Student: A histidine stands amid the helices that form this site, on a bacteriocin immunity protein from Lactobacillaceae. The binder facing it is a nanobody, numbered sequentially along its chain rather than by an antibody scheme.

The target sequence is: MTKMEPSETLMQAIHTASQDEKVRSNSELMAILVKSAKQLKSTNNYHQVAADLNKSLQFWGMGHTDGPAAIDTLYQATINDTHGRAYQKLPTGLN

The starting nanobody is: QVQLQESGGGLVQPGGSLRLSCAASGDLSDVYSMGWYRQSPGKQRELVATIFTSGNTIHVYSVKGRFTISRENAKNAWYLQMNSLKPEDTGVYYCHAMDWILVESWGQGTQVTVSS

This is the structural model for those sequences.
């Protein structure tokens, strides 16, 4: 199995969240995701992108207690840095 | 904008093989991922395999070892080689591309039927 780079893993998590029907139909969430994807392309500084995305999702979530589960999954991905382990599984089962 | 066209679908017996092709046109300079999805009757469309611009690939567990995604940069094309086909692989297969601003492009779909 080819190990993905951390920035590719973050981008795949963003991509996965963007495919959720409730996320795709929410223009505010899609704007957050597009901004993060653009940042990841321009700097490849995935730590900063993950931190910024984490903050944006946290702020969004404060007003949406029953938001899409896909956002919770993406949120966890933004705080799950490698602590000696690579991501084992993306929310949609991509490995 | 990117336009995608699938080919290579058809009817095949269990254990057989098919090769799907996706021809892409338009400006692919911002494309990040190229892939294949499938939709079986009564189910949601699901990822089958993705190849990234880095050359790295992902295959979902149910097709790993049987399906191989590949790409041909000079022809703006990517392929899904499907071996050891099972009835469970029956469905409509879509080629897919996504760019860095999360704009998706989908083909129209090609039917793959695995039946005796």
């Amino acid at each position: 199995m080819t190990k993905m780079e951390p920035s590719e893993t973050l981008m795949q998590a963003i991509h996965t969240a963007s495919q959720d029907e409730k996320v795709r139909s929410n223009s505010e969430l899609m704007a957050i995701l597009v901004k993060s994807a653009k940042q990841l392309k321009s700097t490849n500084n995935y730590h900063q992108v993950a931190a910024d995305l984490n903050k944006s999702l946290q702020f969004w979530g404060m007003g949406h207690t029953d938001g899409p589960a896909a956002i919770d999954t993406l949120y966890q991905a933004t705080i799950n840095d490698t602590h000696g382990r690579a991501y084992q599984k993306l929310p949609t089962g991509l490995n | 904008q990117v336009q995608l066209q699938e080919s290579g679908g058809g009817l095949v017996q269990p254990g057989g093989s098919l090769r799907l092709s996706c021809a892409a046109s338009g400006d692919l300079s911002d494309v990040y991922s190229m892939g294949w999805y499938r939709q079986s009757p009564g189910k949601q469309r699901e990822l089958v395999a993705t190849i990234f611009t880095s050359g790295n690939t992902i295959h979902v567990y149910s097709v790993k070892g049987r399906f191989t995604i590949s790409r041909e940069n000079a022809k703006n094309a990517w392929y899904l080689q499907m071996n050891s086909l099972k009835p469970e692989d029956t469905g409509v297969y879509y080629c897919h591309a996504m760019d860095w601003i999360l704009v998706e492009s989908w083909g129209q779909g090609t039917q793959v039927t695995v039946s005796s």

How do they meet?

Tutor: Every structure and binding effect here is a computed estimate, not a measurement. That histidine is the target's His15, and the nanobody's Met98 rests against it. Further along CDR3, Trp100, Ile101 and Leu102 cover a largely hydrophobic patch. CDR2 meets the target's Met4, Glu8 and Gln12, CDR1 reaches its Met11 and Lys41, and the nanobody's Tyr37 and Glu104 hydrogen-bond to its Gln19.

Student: What does L102I, in CDR3, do?

Tutor: The variant is less likely to bind, by the model. Leu102 nestles among the target's Ile14, Leu33, Val34 and Ala37, and with isoleucine there is no reliable pose. Isoleucine is just as greasy but branches closer to the backbone, so shape probably matters here.

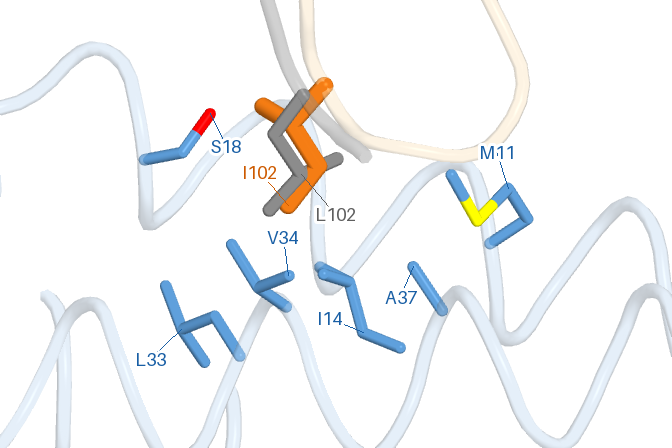
L102I, with the old side chain gray, the new one orange, and target residues including Ile14, Leu33, Val34 and Ala37 blue. The close-ups each come from a single predicted structure, whose polar contacts are dashed; the text counts only contacts that most of the models share.

Student: How about D30Y, in CDR1?

Tutor: The model makes this one less likely to bind. Asp30 forms a salt bridge with the target's Lys41, and the variant cannot be placed with confidence. Tyrosine is bulkier and uncharged, so losing that charge pairing is a plausible cause.

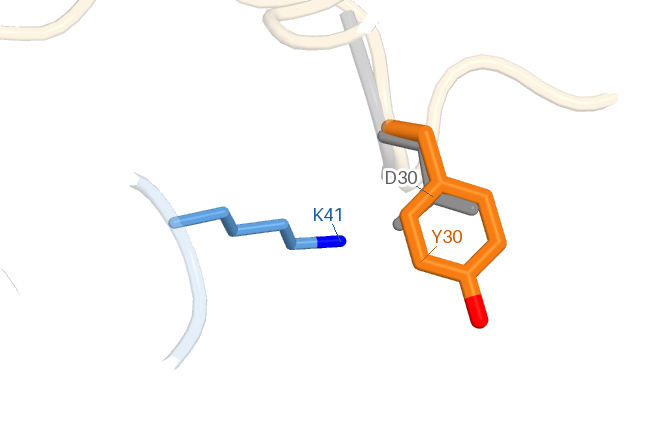
D30Y laid onto the earlier design's pose, beside the target's Lys41.

Student: And M98L, in CDR3?

Tutor: It is more likely to bind, by the model, and becomes the running best. Leucine lies against the target's His15 just as methionine does. The nanobody's Glu104 gains a hydrogen bond to His15, while its Tyr37 loses the one to Gln19. A shorter, less flexible side chain may settle better against the histidine ring.

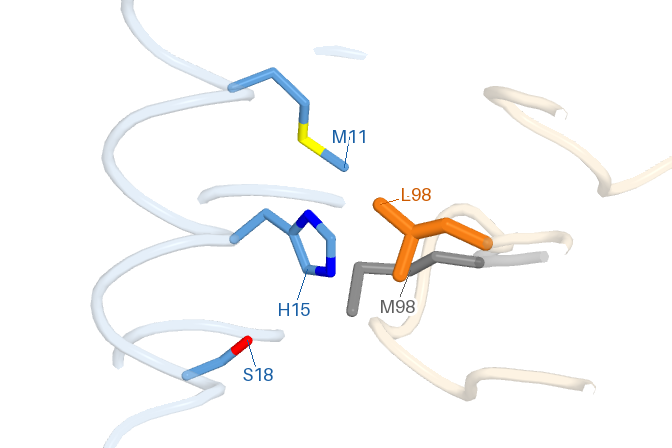
M98L with the target's Met11, His15 and Ser18.

Student: With Leu98 in place, what about I58N in CDR2 together with L98Q?

Tutor: Binding becomes far less likely, by the model. In the running best, Ile58 touches the target's Met4 and Leu98 its His15, whereas the variant has no dependable pose. Both changes put a polar amide where a hydrocarbon was, and this pair alone cannot show which costs more.

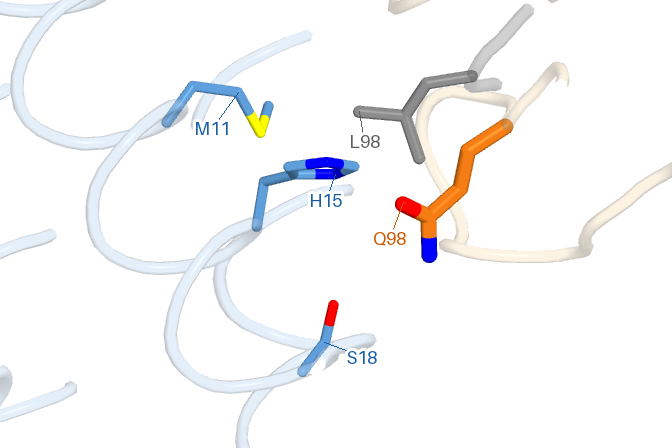
L98Q with the target's Met11, His15 and Ser18.

Student: What happens with L102F?

Tutor: The model rates it far less likely to bind. Leucine's fit against the target's Ile14, Leu33, Val34 and Ala37 gives way to an uncertain placement. Phenylalanine is also hydrophobic, but its broad, rigid ring may be hard to accommodate there.

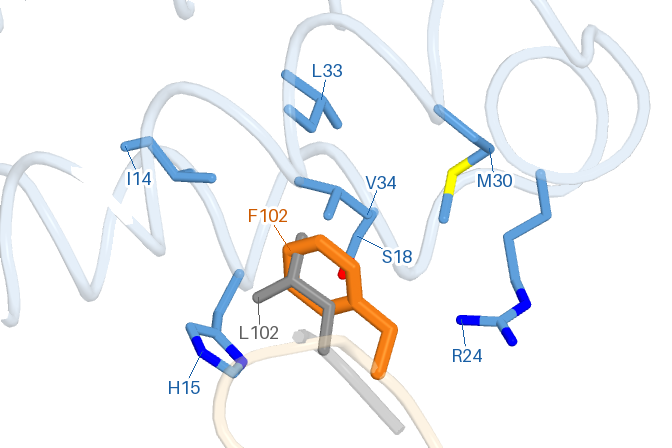
L102F among target residues including Ile14, His15, Leu33 and Val34.

Student: And Y32L, in CDR1?

Tutor: That variant is far less likely to bind, according to the model. Tyr32 lies against the target's Met11, and with leucine no convincing complex emerges. Methionine often sits well on an aromatic face, which leucine cannot offer.

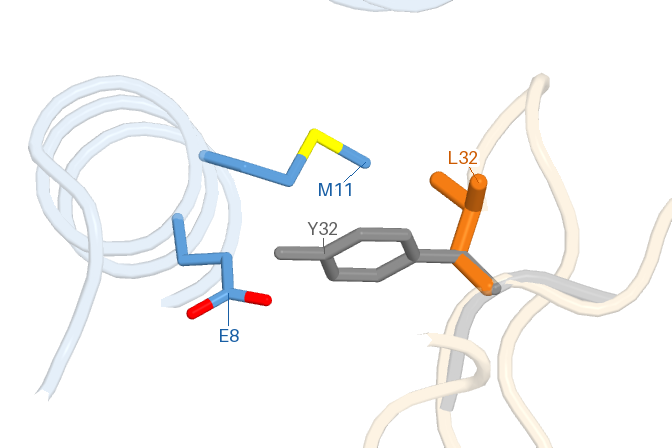
Y32L laid onto the earlier design's pose, near the target's Glu8 and Met11.

Student: Suppose F52R, in CDR2, comes with L102I.

Tutor: By the model, the pair is far less likely to bind. Phe52 covers the target's Met4 and Glu8, Leu102 occupies its hydrophobic patch, and the variant has no trustworthy pose. L102I is already unfavorable alone. Trading a ring for a flexible, charged arginine may add to the cost, but that change is not isolated.

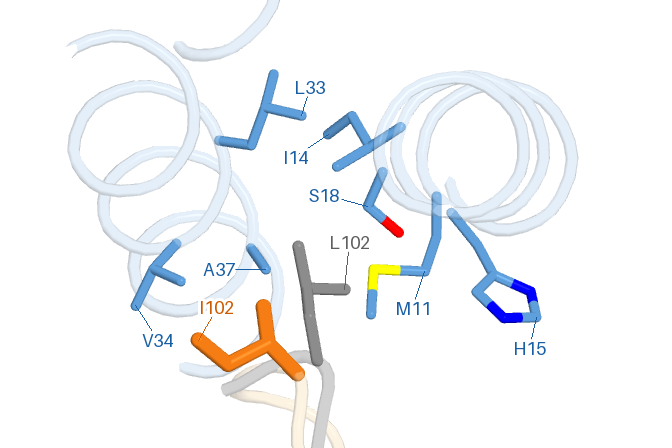
L102I laid onto the earlier design's pose, with target residues including Ile14, Leu33, Val34 and Ala37.

Student: What of T53R with I58N, both in CDR2?

Tutor: This variant is more likely to bind, by the model, so both changes enter the running best. Neither threonine nor arginine at 53 keeps a steady contact with the target, and Asn58 touches the target's Met4 as isoleucine does. The nanobody's Tyr37 regains its hydrogen bond to Gln19. The contacts do little to explain the gain, and neither change can take sole credit. Still, asparagine is acceptable at 58 here, which makes L98Q the likelier culprit in the earlier pair.

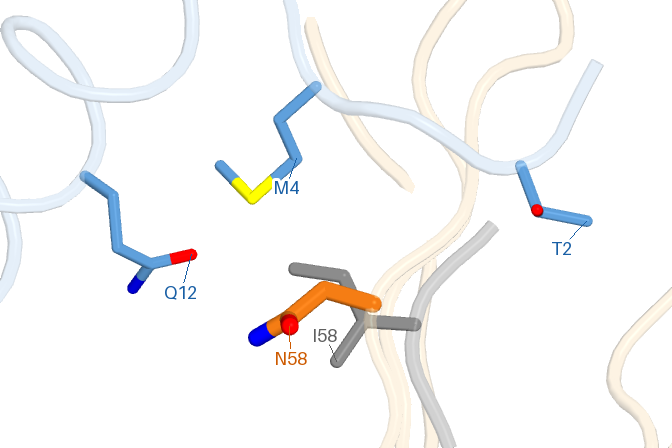
I58N with the target's Thr2, Met4 and Gln12.

Student: In the same loop, how do F52A and S54N fare together?

Tutor: They leave the nanobody far less likely to bind, by the model. Phe52 rests on the target's Met4 and Glu8, and Ser54 hydrogen-bonds to that glutamate. The variant's position is unresolved. Alanine removes the ring, and asparagine moves the hydrogen-bond donor farther out, so either could be responsible.

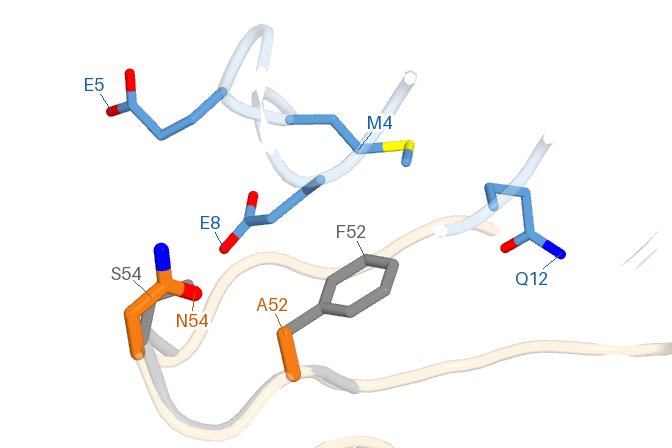
F52A and S54N laid onto the earlier design's pose, with the target's Met4, Glu5, Glu8 and Gln12.

Student: What about W100Y and E104H, in CDR3?

Tutor: The model finds binding far less likely. Trp100 spans the target's Met11, Leu40 and Lys41, while the smaller tyrosine misses Leu40. Glu104 hydrogen-bonds to the target's His15 and Gln19 and forms a salt bridge with its Arg24, whereas histidine only leans on Arg24.

The pose also shifts. The nanobody's Tyr32 picks up the target's Gln12, His15 and the backbone of Glu8, but its Phe52 leaves Met4 and Glu8, and its Tyr37 lets go of Gln19. The new contacts apparently do not repay the losses.

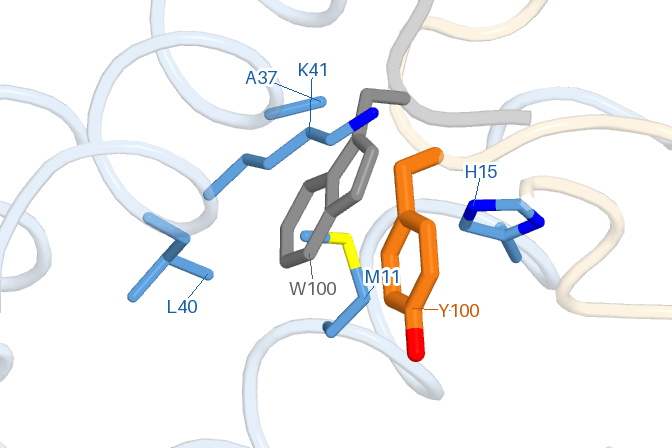
W100Y with the target's Met11, His15, Ala37, Leu40 and Lys41.

Student: And D99V with L102V?

Tutor: Far less likely to bind is the model's verdict, and it offers no firm pose. Asp99 only grazes the target's Met11, while Leu102 sits against its Ile14, Leu33, Val34 and Ala37. The shorter valine may fail to reach across that patch, though removing the charge at 99 could also disturb the loop.

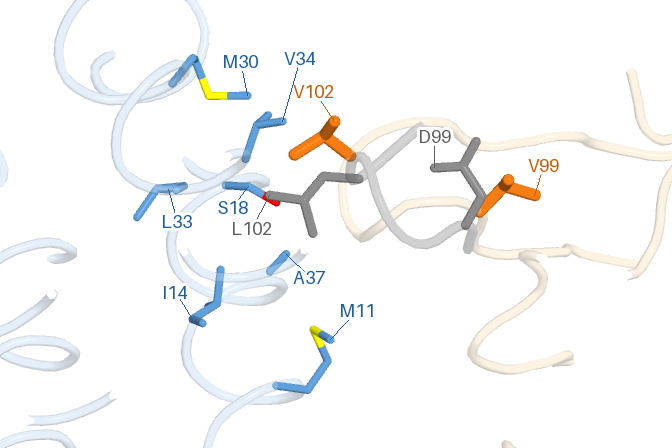
L102V and D99V with target residues including Met11, Ile14, Leu33, Val34 and Ala37.

Student: What comes of N56W, in CDR2, alongside L102F?

Tutor: The result is far less likely to bind, by the model. Asn56 hydrogen-bonds to the target's Glu8 and the backbone of Lys3, while tryptophan instead lies against Thr2 and Met4. Phe102 keeps leucine's partners and adds the target's His15, Ser18 and Met30, but the pose moves.

The nanobody's Tyr32, Leu47 and Phe52 now meet the target's His15, Gln19 and Gln12, respectively. Meanwhile, Asp30 loses its salt bridge to Lys41, and Phe52 comes off Met4 and Glu8. A larger side chain can touch more of the target within a complex that is less favorable overall.

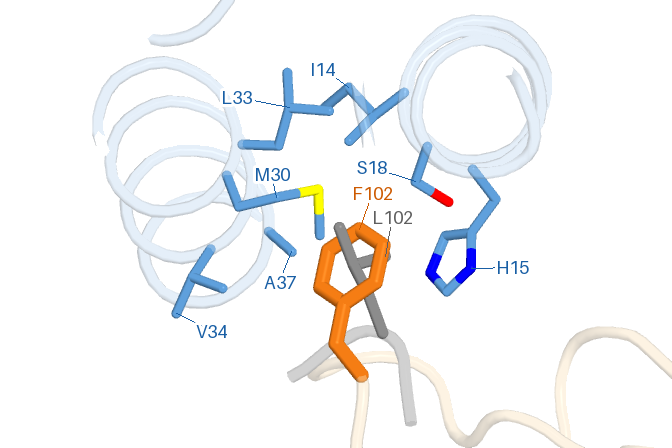
L102F with target residues including Ile14, His15, Ser18, Met30 and Val34.

Student: And L102F by itself, now that the running best has Arg53 and Asn58?

Tutor: Again the model makes it far less likely to bind. Leucine's seat on the hydrophobic patch is replaced by no clear binding arrangement. The altered CDR2 does not rescue phenylalanine, and this change alone could account for the previous result.

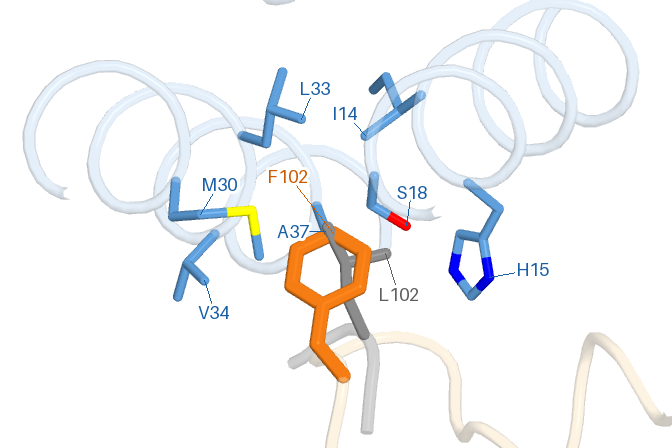
L102F with target residues including Ile14, Leu33, Val34 and Ala37.

Student: How does Y32W with E104N do?

Tutor: By the model, it is far less likely to bind. Tryptophan keeps tyrosine's contact with the target's Met11. Asn104 still hydrogen-bonds to His15 but lacks glutamate's links to Gln19 and Arg24, and the nanobody's Asn56 no longer presses against Glu8. The shorter, neutral side chain at 104 is a reasonable suspect, though the larger ring at 32 may contribute.

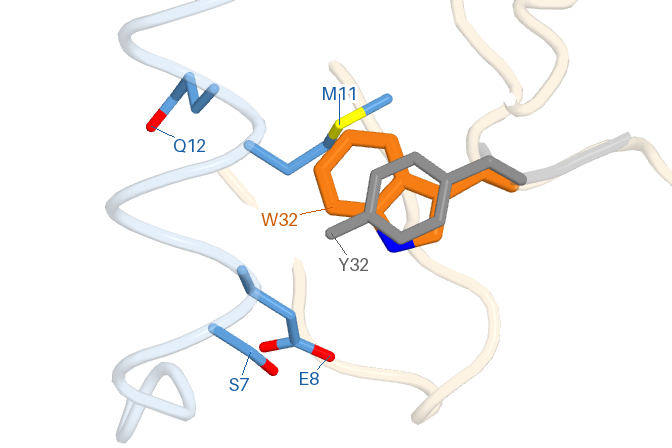
Y32W with the target's Ser7, Glu8, Met11 and Gln12.

Student: What about S54N and W100D?

Tutor: That combination is far less likely to bind, by the model. Ser54 bonds to the target's Glu8 and Trp100 covers its Met11, Leu40 and Lys41, but the variant finds no credible placement. Aspartate might seem a partner for Lys41, yet it lacks the broad nonpolar surface that tryptophan supplies. The share due to S54N remains unknown.

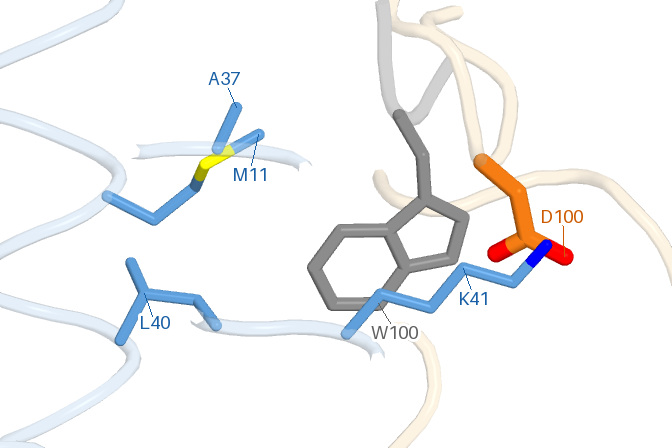
W100D laid onto the earlier design's pose, with the target's Met11, Ala37, Leu40 and Lys41.

Student: And T57I, in CDR2, with E104V?

Tutor: The model judges this far less likely to bind. Thr57 only brushes the target's Thr2 and Met4, and isoleucine adds just a faint touch on Met1. Val104 merely skims the target's His15 and Gln19, without glutamate's hydrogen bonds or its salt bridge to Arg24. Those lost polar links seem the likelier cause.

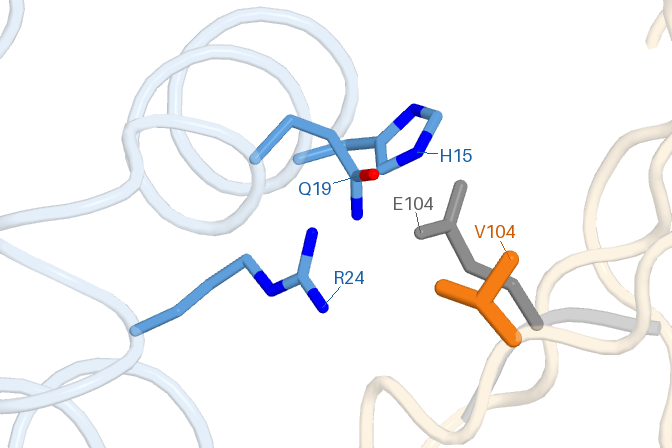
E104V with the target's His15, Gln19 and Arg24.

Student: What does Y32F with I101S give?

Tutor: A variant more likely to bind, by the model, which takes over as the running best. Phe32 keeps the contact with the target's Met11 and also lies against Glu8, while the nanobody's Asn56 stops leaning on that glutamate. Ile101 rests on the target's Val34 and Lys38, which serine hardly reaches. So tyrosine's hydroxyl and isoleucine's bulk appear dispensable together, although which change brings the gain is unclear.

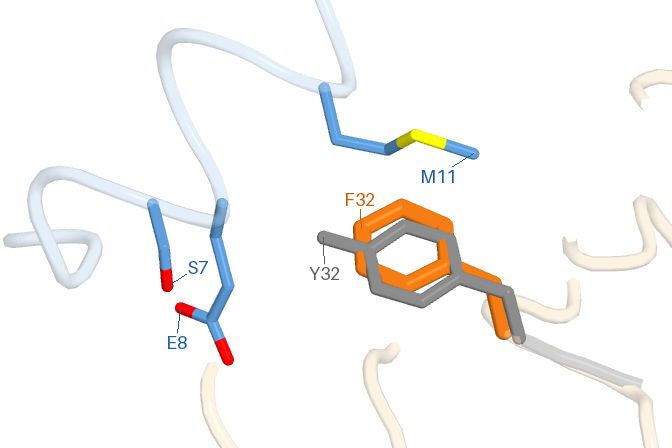
Y32F with the target's Ser7, Glu8 and Met11.

Student: From there, what about T57V and L102V?

Tutor: Binding is far less likely, by the model. Valine at 57 grazes the target's Thr2 just as threonine does. Val102 keeps the target's Val34 but loses Ile14, Leu33 and Ala37, which supports the idea that valine is too short for this patch.

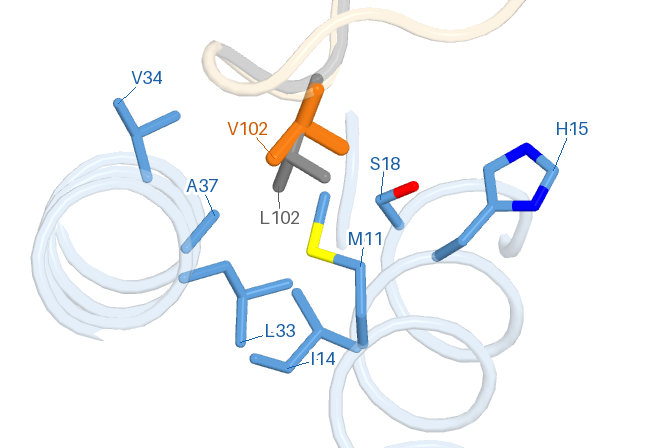
L102V with target residues including Ile14, Leu33, Val34 and Ala37.

Student: And T57I with L102N?

Tutor: The model makes that far less likely to bind, with no pose to rely on. Thr57 has only its light touch on the target's Thr2, whereas Leu102 covers the hydrophobic patch. Asparagine resembles leucine in outline, but its amide is probably a poor match for those nonpolar neighbors. T57I cannot be ruled out as a contributor.

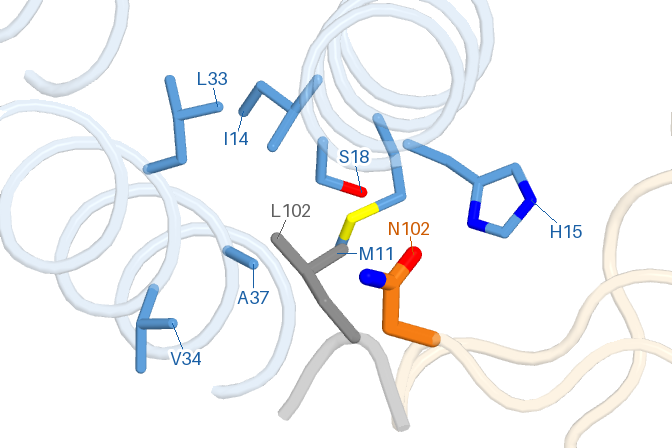
L102N with target residues including Ile14, Leu33, Val34 and Ala37.

Student: Which design comes out best overall?

Tutor: The one carrying Y32F, T53R, I58N, M98L and I101S. By the model, it is far more likely to bind than the starting nanobody, and its interface is predicted with confidence.

Its sequence is: QVQLQESGGGLVQPGGSLRLSCAASGDLSDVFSMGWYRQSPGKQRELVATIFRSGNTNHVYSVKGRFTISRENAKNAWYLQMNSLKPEDTGVYYCHALDWSLVESWGQGTQVTVSS

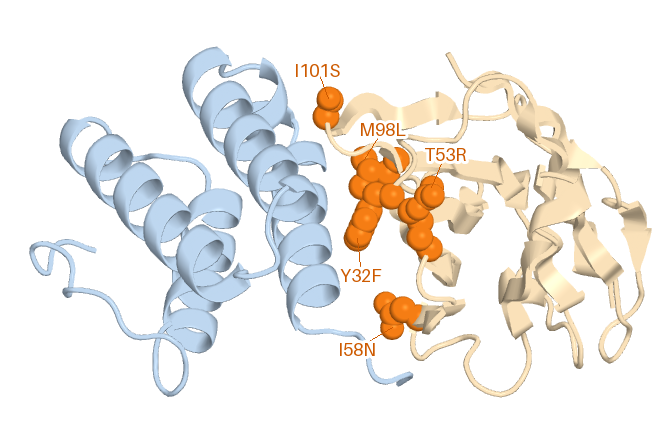
The whole final complex, with the target pale blue, the binder pale orange, and side chains that differ from the start as orange spheres.

Student: So what does this target want from a binder?

Tutor: Most clearly, the predictions favor leucine at nanobody position 102, against the target's Ile14, Leu33, Val34 and Ala37. They also favor leucine at 98 against the target's His15, an aromatic ring at 32 against Met11, and aspartate at 30 paired with Lys41. The best design's ring at 32 is phenylalanine.

On evidence from paired changes only, they favor keeping Trp100 over the target's Met11, Leu40 and Lys41, and Phe52 over its Met4 and Glu8. The same holds for the small hydrogen-bond donors Ser54 and Asn56 at the target's Glu8, and for Glu104 at its His15 and Gln19. Nanobody positions 53, 58 and 101 can accept polar side chains.

The predictions argue against isoleucine or phenylalanine at 102, and probably valine or asparagine too. They also discourage losing the ring at 32 or 52, shrinking Trp100, putting glutamine at 98, and removing the negative charge at 30 or 104.